# Side-chain preferences of a minibinder against HypA

The starting design is a 75-residue minibinder that lies across both a strand and a helical surface of its target, the hydrogenase maturation factor HypA from Chloroflexota.

Target sequence: MHELAIAQGIAEAVDAQAQNHQATHVRDIHLQIGEAQGVVNDSLTFCFEMVASLYPLLEGSRLSIEFIPYRARCQHCASEFTVINFIRQCPACQGWETEIISGTEMQIVDIEIDTTMQAEE

Starting binder sequence: QRKRLRLEMRIVPRGGHLRERFEKLERRMERKVERKGDEKTREMLRRLREIMEEEMEDEEDYYAEEIEVEEVEVD

Predicted complex (target, then binder):
Amino acid sequence: MHELAIAQGIAEAVDAQAQNHQATHVRDIHLQIGEAQGVVNDSLTFCFEMVASLYPLLEGSRLSIEFIPYRARCQHCASEFTVINFIRQCPACQGWETEIISGTEMQIVDIEIDTTMQAEE
Amino acid sequence: QRKRLRLEMRIVPRGGHLRERFEKLERRMERKVERKGDEKTREMLRRLREIMEEEMEDEEDYYAEEIEVEEVEVD
């Protein structure tokens, strides 16, 4: 569900950037998405294909999604662990004083575009 | 020519009119079906309508999120 809204936001932003750089087509969009965000890859990819089909510059673009693991570190025993089911409890000592190391990313990193010549003479 | 643009755009949730936004998407997809009419586009419209029906029937977790991205300097 929020995947459709996320896909719409990506498409709008990439379309604007592509237009600002006189793109004729967007080939690839590189995303970093943290696993703490709860985004399902297949859902986002499908929603983006659907939304992108409504933007001539984006139709047929590929999403390259880099998922970043949801990881935390225990402040009590310094164990680093992967967070399961969004439960940020240390598996070694059962403490709750844990800090996030990664997994909150939600960003567009770069895009690959085709352009016409833009040489300034 | 092929270029790669470096962006640092954060995708953030924001409050908004989810129903209105999805209805606008539906109308755009309907117009595309009328122009193009292929099975892939019809399937996309069907799937969009299924998503909209699920959203309206799920009273527990309604996210009306228009996604706003922050732009950073590009190459």
């Amino acid at each position: 569900m929020h995947e459709l809204a996320i896909a719409q936001g990506i498409a709008e932003a990439v379309d604007a950037q592509a237009q600002n750089h006189q793109a004729t087509h967007v080939r690839d969009i590189h995303l970093q998405i943290g696993e703490a965000q709860g985004v399902v890859n297949d859902s986002l990819t499908f929603c983006f294909e659907m939304v992108a089909s409504l933007y001539p510059l984006l139709e047929g673009s590929r999403l390259s999604i880099e998922f970043i693991p949801y990881r935390a570190r225990c402040q009590h025993c310094a164990s680093e662990f992967t967070v399961i089911n969004f439960i940020r409890q240390c598996p070694a000592c059962q403490g709750w004083e844990t800090e996030i190391i990664s997994g909150t990313e939600m960003q567009i990193v770069d895009i690959e575009i085709d352009t016409t010549m833009q040489a300034e003479e | 020519q092929r270029k790669r643009l470096r962006l640092e755009m954060r995708i953030v949730p924001r409050g908004g009119h989810l129903r209105e936004r999805f209805e606008k998407l539906e109308r755009r997809m309907e117009r595309k079906v009328e122009r193009k009419g292929d099975e892939k586009t019809r399937e996309m419209l069907r799937r969009l309508r299924e998503i909209m029906e699920e959203e309206m029937e799920d009273e527990e977790d309604y996210y009306a999120e228009e996604i706003e991205v922050e732009e950073v300097e590009v190459d």

The binder's first two strands form backbone hydrogen bonds along the target from Met106 to Thr115. Its two helices cover a largely hydrophobic patch that includes target Leu4, Phe46, Met50 and Leu54.

Every structure and outcome here is a prediction, and none comes from a measurement. Each round mutates the binder and compares the result with the baseline, the best design so far.

## 1. Methionine 9 to valine

Binder Met9, in the second strand, touches target Ala13, Gln17 and Ile108. The mutation is predicted to stabilize the complex, and it enters the baseline. Val9 retains only the packing and backbone hydrogen bond with Ile108. Its β-branched side chain may suit the strand better than flexible methionine does.

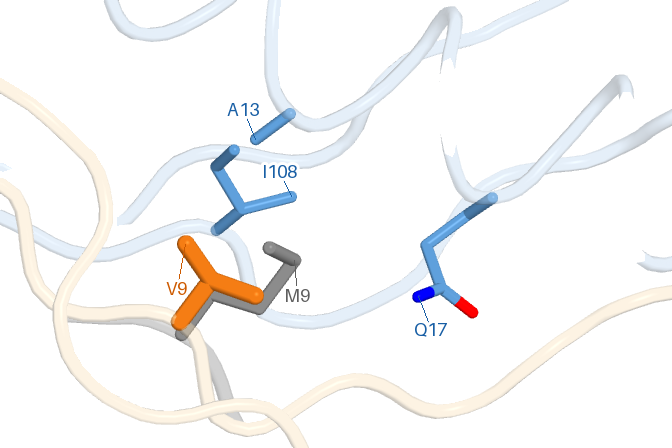
Methionine 9 to valine beside target Ala13, Gln17 and Ile108, with the old side chain gray, the new one orange and target residues blue. Throughout, dashed lines are the polar contacts of just the one model drawn; the description keeps to bonds found in a majority of the models.

## 2. Arginine 47 to threonine, isoleucine 67 to glutamine and valine 69 to serine

Binder Arg47 rests against target Phe46 and binder Val69 against target Gln17, while binder Ile67 has no stable contact. The variant scores below the baseline. Thr47 still reaches Phe46, but Ser69 leaves Gln17. That loss may contribute, although the mutations cannot be separated.

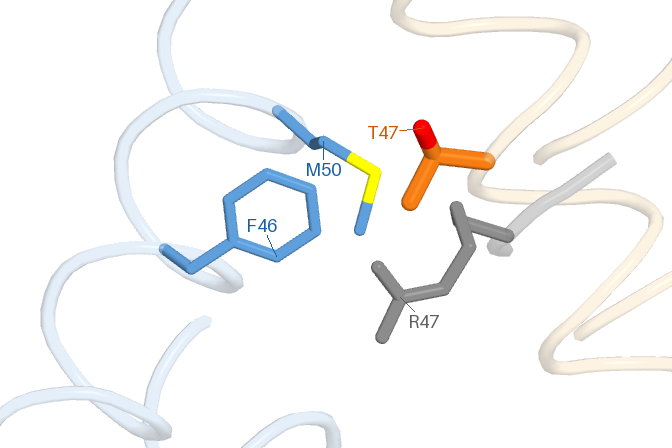
Arginine 47 to threonine, with target Phe46 and Met50.

## 3. Leucine 25 to methionine

In the binder's first helix, Leu25 sits among target Leu4, Val51 and Leu54. Predicted binding is weaker with methionine. Met25 keeps these partners and adds target Gln8, so leucine's shape and lower flexibility may matter more than extra reach.

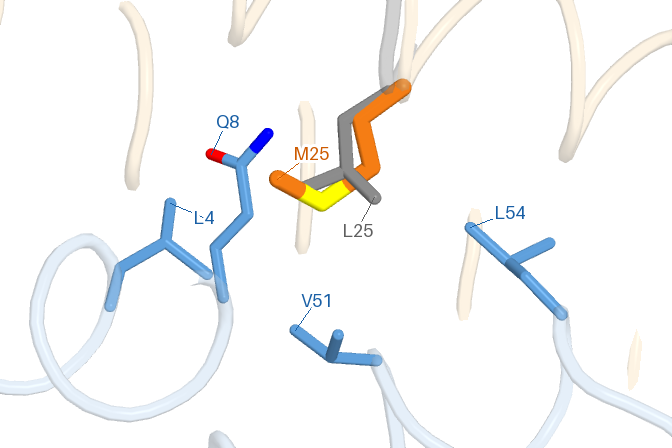
Leucine 25 to methionine, with target Leu4, Gln8, Val51 and Leu54.

## 4. Glutamine 1 to threonine, arginine 2 to aspartate and arginine 28 to valine

Binder Gln1 pairs with the backbone of target Thr115, binder Arg2 forms a salt bridge with target Glu112, and binder Arg28 hydrogen bonds to target Leu54 and Tyr55. The combination scores far below the baseline. The binder can no longer be placed reliably, so its new contacts are unknown. Charge reversal beside Glu112 and loss of the Arg28 hydrogen bonds are both plausible causes.

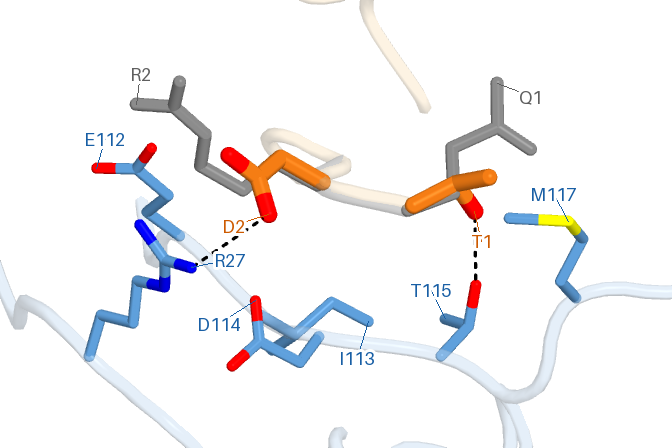
Glutamine 1 to threonine and arginine 2 to aspartate, with target residues including Arg27, Glu112 and Thr115.

## 5. Aspartate 58 to glycine

Asp58, in the binder's second helix, hydrogen bonds to target His2. Glycine is predicted to destabilize the complex. Gly58 makes no lasting contact, and binder Glu55 also loses His2. The cost probably reflects the missing hydrogen bond, and perhaps glycine's low helix propensity.

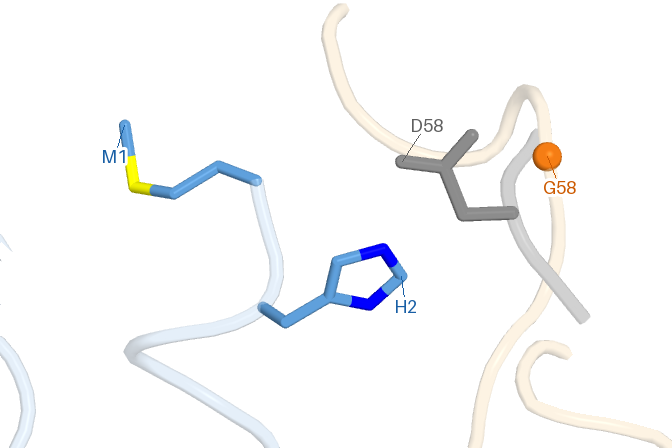
Aspartate 58 to glycine, with target Met1 and His2.

## 6. Leucine 7 to phenylalanine

Binder Leu7, between the first two strands, contacts target Gln17 and Ile111 and pairs with the backbone of target Val109. The mutant scores below the baseline. Phe7 keeps all of this and adds target Ile108, but contacts from both binder helices are lost, suggesting that the ring disturbs how the binder sits.

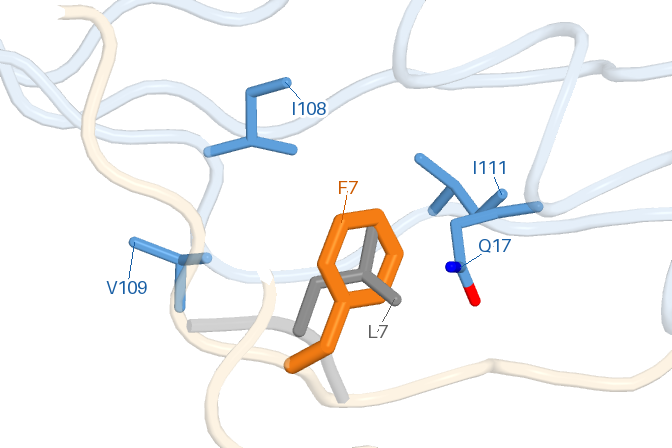
Leucine 7 to phenylalanine, with target Gln17, Ile108, Val109 and Ile111.

## 7. Glutamine 1 to asparagine, glutamate 60 to isoleucine and isoleucine 67 to glutamate

Binder Gln1 bonds to the backbone of target Thr115, binder Glu60 touches target His2, and binder Ile67 has no regular partner. Predicted binding is stronger, and all three mutations are carried forward. Asn1 adds contact with target Met117, Ile60 stays against His2, and Glu67 remains off the interface. Binder Glu8 gains backbone bonds to target Ile108 and Val109. Better strand pairing may help, but the same bonds appeared in the unfavorable round 2, and no single mutation can be credited.

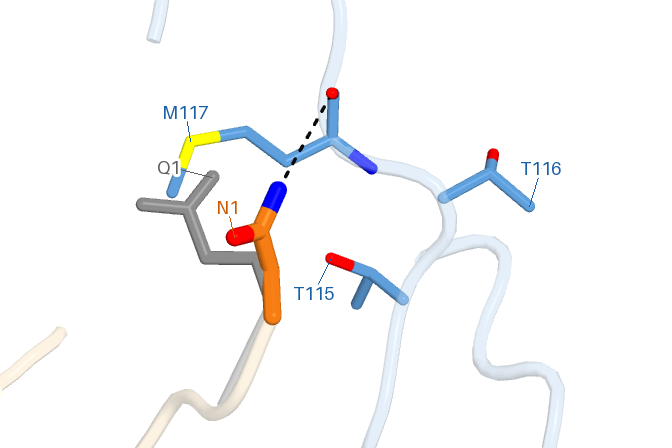
Glutamine 1 to asparagine, with target Thr115, Thr116 and Met117.

## 8. Valine 9 to alanine

Binder Val9 meets target Ile108 through both side chain and backbone. Alanine is predicted to destabilize the complex greatly. Only the backbone bond survives, and the binder's first helix loses contacts with target Ala5, Gln8 and Val51. A methyl group seems too small to hold this region in place.

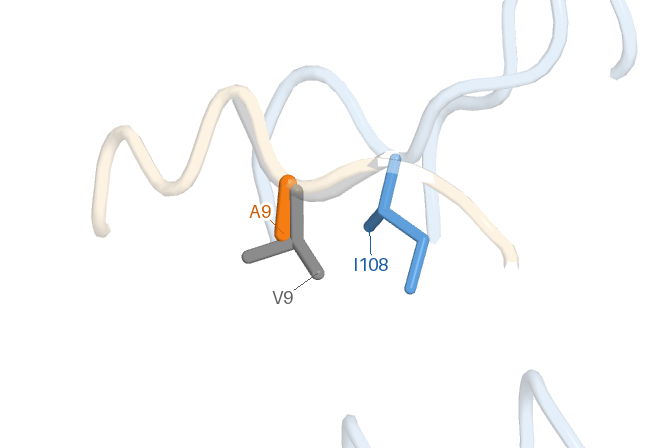
Valine 9 to alanine, with target Ile108.

## 9. Valine 9 to alanine, arginine 10 to lysine and threonine 41 to serine

Binder Val9 lies against target Ile108, binder Arg10 grazes target Met106 and Gln107, and binder Thr41 makes no stable contact. The result scores far below the baseline. Lys10 and Ser41 behave like their predecessors, and the other contact changes mirror round 8, so Ala9 is probably enough to explain the loss.

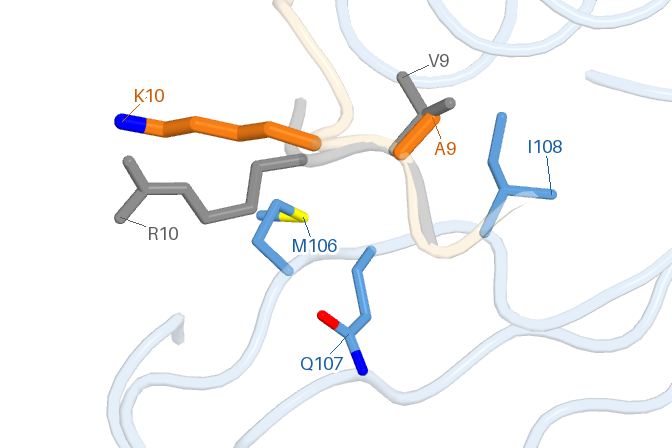
Valine 9 to alanine and arginine 10 to lysine, with target Met106, Gln107 and Ile108.

## 10. Valine 9 to glutamate

The side chain of binder Val9 makes a hydrophobic contact with target Ile108. With glutamate, predicted binding is weaker. Glu9 keeps the backbone bond and gains a hydrogen bond to target Gln17, which apparently does not repay the lost packing.

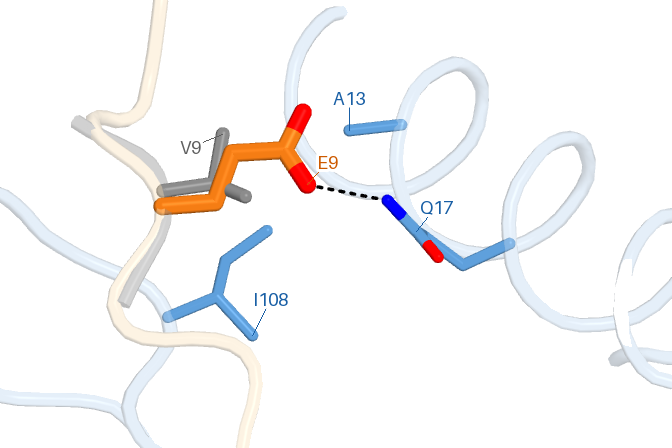
Valine 9 to glutamate, with target Ala13, Gln17 and Ile108.

## 11. Leucine 5 to tyrosine

Leu5, in the binder's first strand, nestles against target His21, Ile111 and Ile113. The mutant scores about level with the baseline, which keeps leucine. Tyr5 gives up packing with Ile111 but retains the other partners and its backbone bond, so the site appears to tolerate a ring without rewarding it.

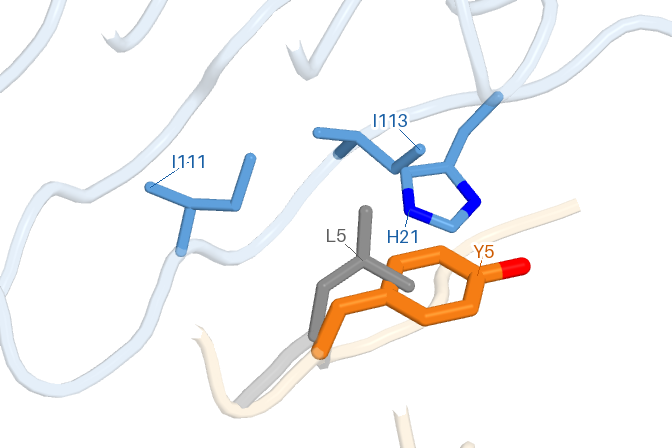
Leucine 5 to tyrosine, with target His21, Ile111 and Ile113.

## 12. Lysine 3 to glycine, leucine 7 to proline and glutamate 71 to leucine

Binder Lys3 and Leu7 form backbone bonds with target Ile113 and Val109, respectively, while binder Glu71 brushes target His21. Together the mutations are predicted to destabilize the complex. Pro7, which has no amide hydrogen, loses the Val109 bond, Gly3 loses packing with target Thr115, and Leu71 has no lasting contact. Weakened strand pairing is a likely cause, though no mutation is isolated.

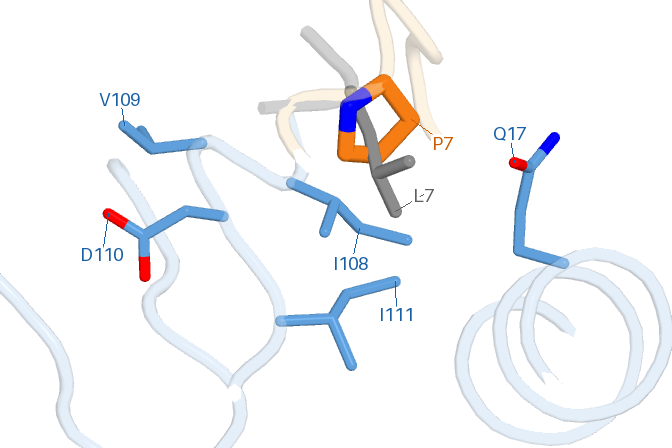
Leucine 7 to proline, with target Gln17 and Ile108 through Ile111.

## 13. Lysine 32 to glutamate, leucine 48 to glutamate and glutamate 55 to glycine

Binder Lys32 forms a salt bridge with target Glu59, and binder Leu48 touches target Leu4 and Met50. Binder Glu55 hydrogen bonds to the backbone of target Glu3, Leu4 and Ala5. Predicted binding is far weaker. The binder shifts, placing Glu32 near the like-charged target Glu49 and Glu48 by target His2 and Cys47, while Gly55 has no stable partner. Repulsion, charge in a hydrophobic patch and lost hydrogen bonds could each contribute.

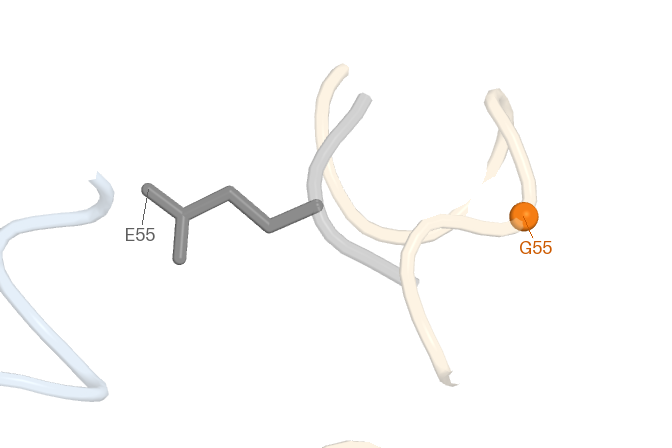
Glutamate 55 to glycine, with the old binder laid onto the new pose and no target residue near enough to draw.

## 14. Arginine 4 to tyrosine, valine 9 to threonine and methionine 44 to valine

Binder Arg4 forms salt bridges with target Asp110 and Glu112, binder Val9 contacts target Ile108, and binder Met44 touches target Glu49 and Met50. This variant scores below the baseline. Tyr4 merely rests on Glu112, Thr9 keeps only its backbone bond, and Val44 reaches only Met50. The cost may be shared, since every site loses something.

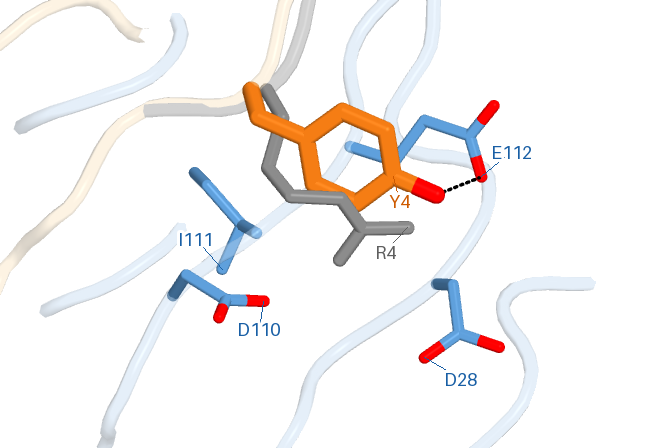
Arginine 4 to tyrosine, with target Asp28, Asp110, Ile111 and Glu112.

## 15. Methionine 44 to tryptophan

Met44, in the binder's second helix, lies over target Glu49 and Met50. Tryptophan is predicted to stabilize the complex and joins the baseline. Trp44 keeps both partners and adds target Phe46 and Ser53. Its broad ring probably covers this face of the target helix more fully.

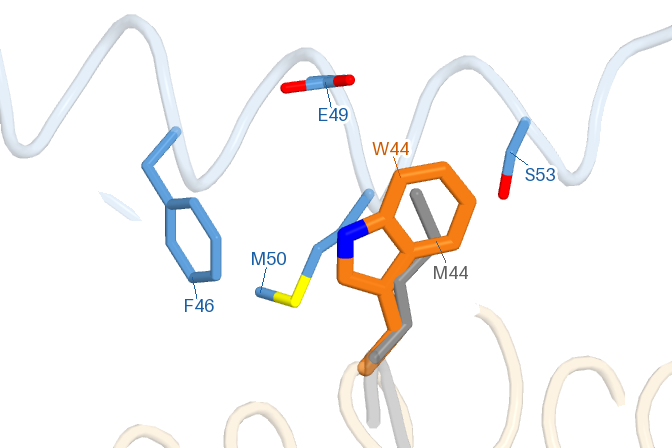
Methionine 44 to tryptophan, with target Phe46, Glu49, Met50 and Ser53.

## 16. Valine 69 to glutamate

Val69, in a binder loop, now only skims target Gln17 and His21. The mutant scores far below the baseline. Glu69 has no lasting target contact, and the binder's first helix loses interactions with target Ala5, Val51 and Tyr55. The local contacts do not explain so large an effect; a disturbance of the binder's own fold is possible.

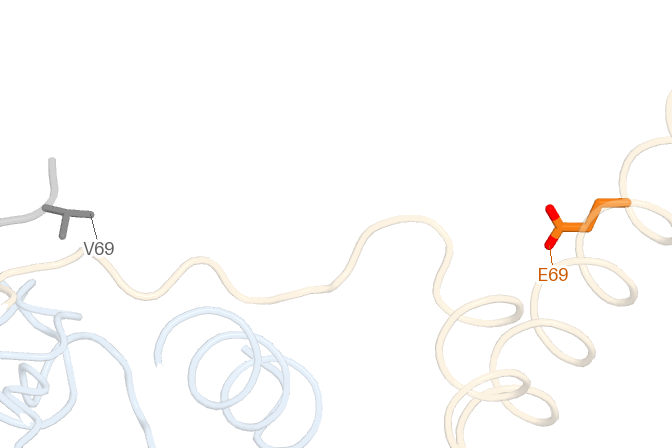
Valine 69 to glutamate, with the old binder laid onto the new pose and no target residue near enough to draw.

## 17. Glutamate 55 to valine

Binder Glu55 touches target Met1, His2 and Leu4 and hydrogen bonds to the backbone of target Glu3 through Ala5. Valine weakens predicted binding. Val55 makes only a glancing contact with Met1. Glutamate probably caps the free amide groups at the start of the target's first helix, which a nonpolar side chain cannot do.

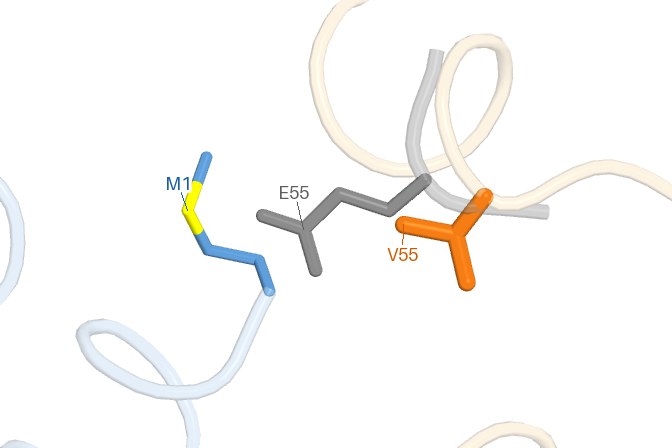
Glutamate 55 to valine beside target Met1, with the old binder laid onto the new pose.

## What HypA asks of a binder

The best design comes from round 15 and differs from the start at Asn1, Val9, Trp44, Ile60 and Glu67. It scores far above the starting design, and its interface is predicted with confidence.

Final binder sequence: NRKRLRLEVRIVPRGGHLRERFEKLERRMERKVERKGDEKTREWLRRLREIMEEEMEDEIDYYAEEEEVEEVEVD

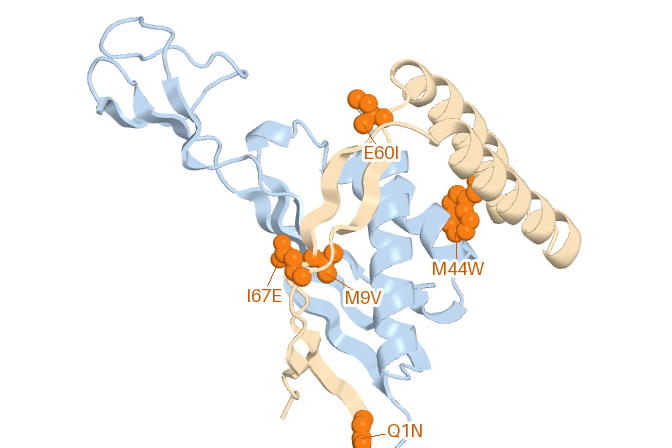
The final complex, with the target pale blue, the binder pale orange and side chains that differ from the start as orange spheres.

Along target Met106 to Thr115, the predictions favor extended backbone pairing supported by well-sized hydrophobic side chains. Valine is preferred at binder position 9, against target Ile108, over methionine, alanine or glutamate. Leucine outperforms phenylalanine at position 7, whereas position 5 accepts leucine or tyrosine. Binder Arg2 and Arg4 complement the acidic patch of target Asp110 and Glu112, although they were changed only in combinations.

On the helical surface, the predictions favor leucine at binder position 25 and a broad aromatic ring at 44. They also favor hydrogen bond acceptors at 55 and 58, facing the start of the target's first helix and its His2. Binder Arg28, Lys32 and Leu48 appear worth keeping, again on evidence from combined mutations.

The predictions argue against shrinking or charging binder position 9, removing the carboxylates at 55 and 58, and placing glutamate at 69. Less certainly, they disfavor glycine or proline in the paired segment and acidic side chains facing the target's acidic or hydrophobic patches.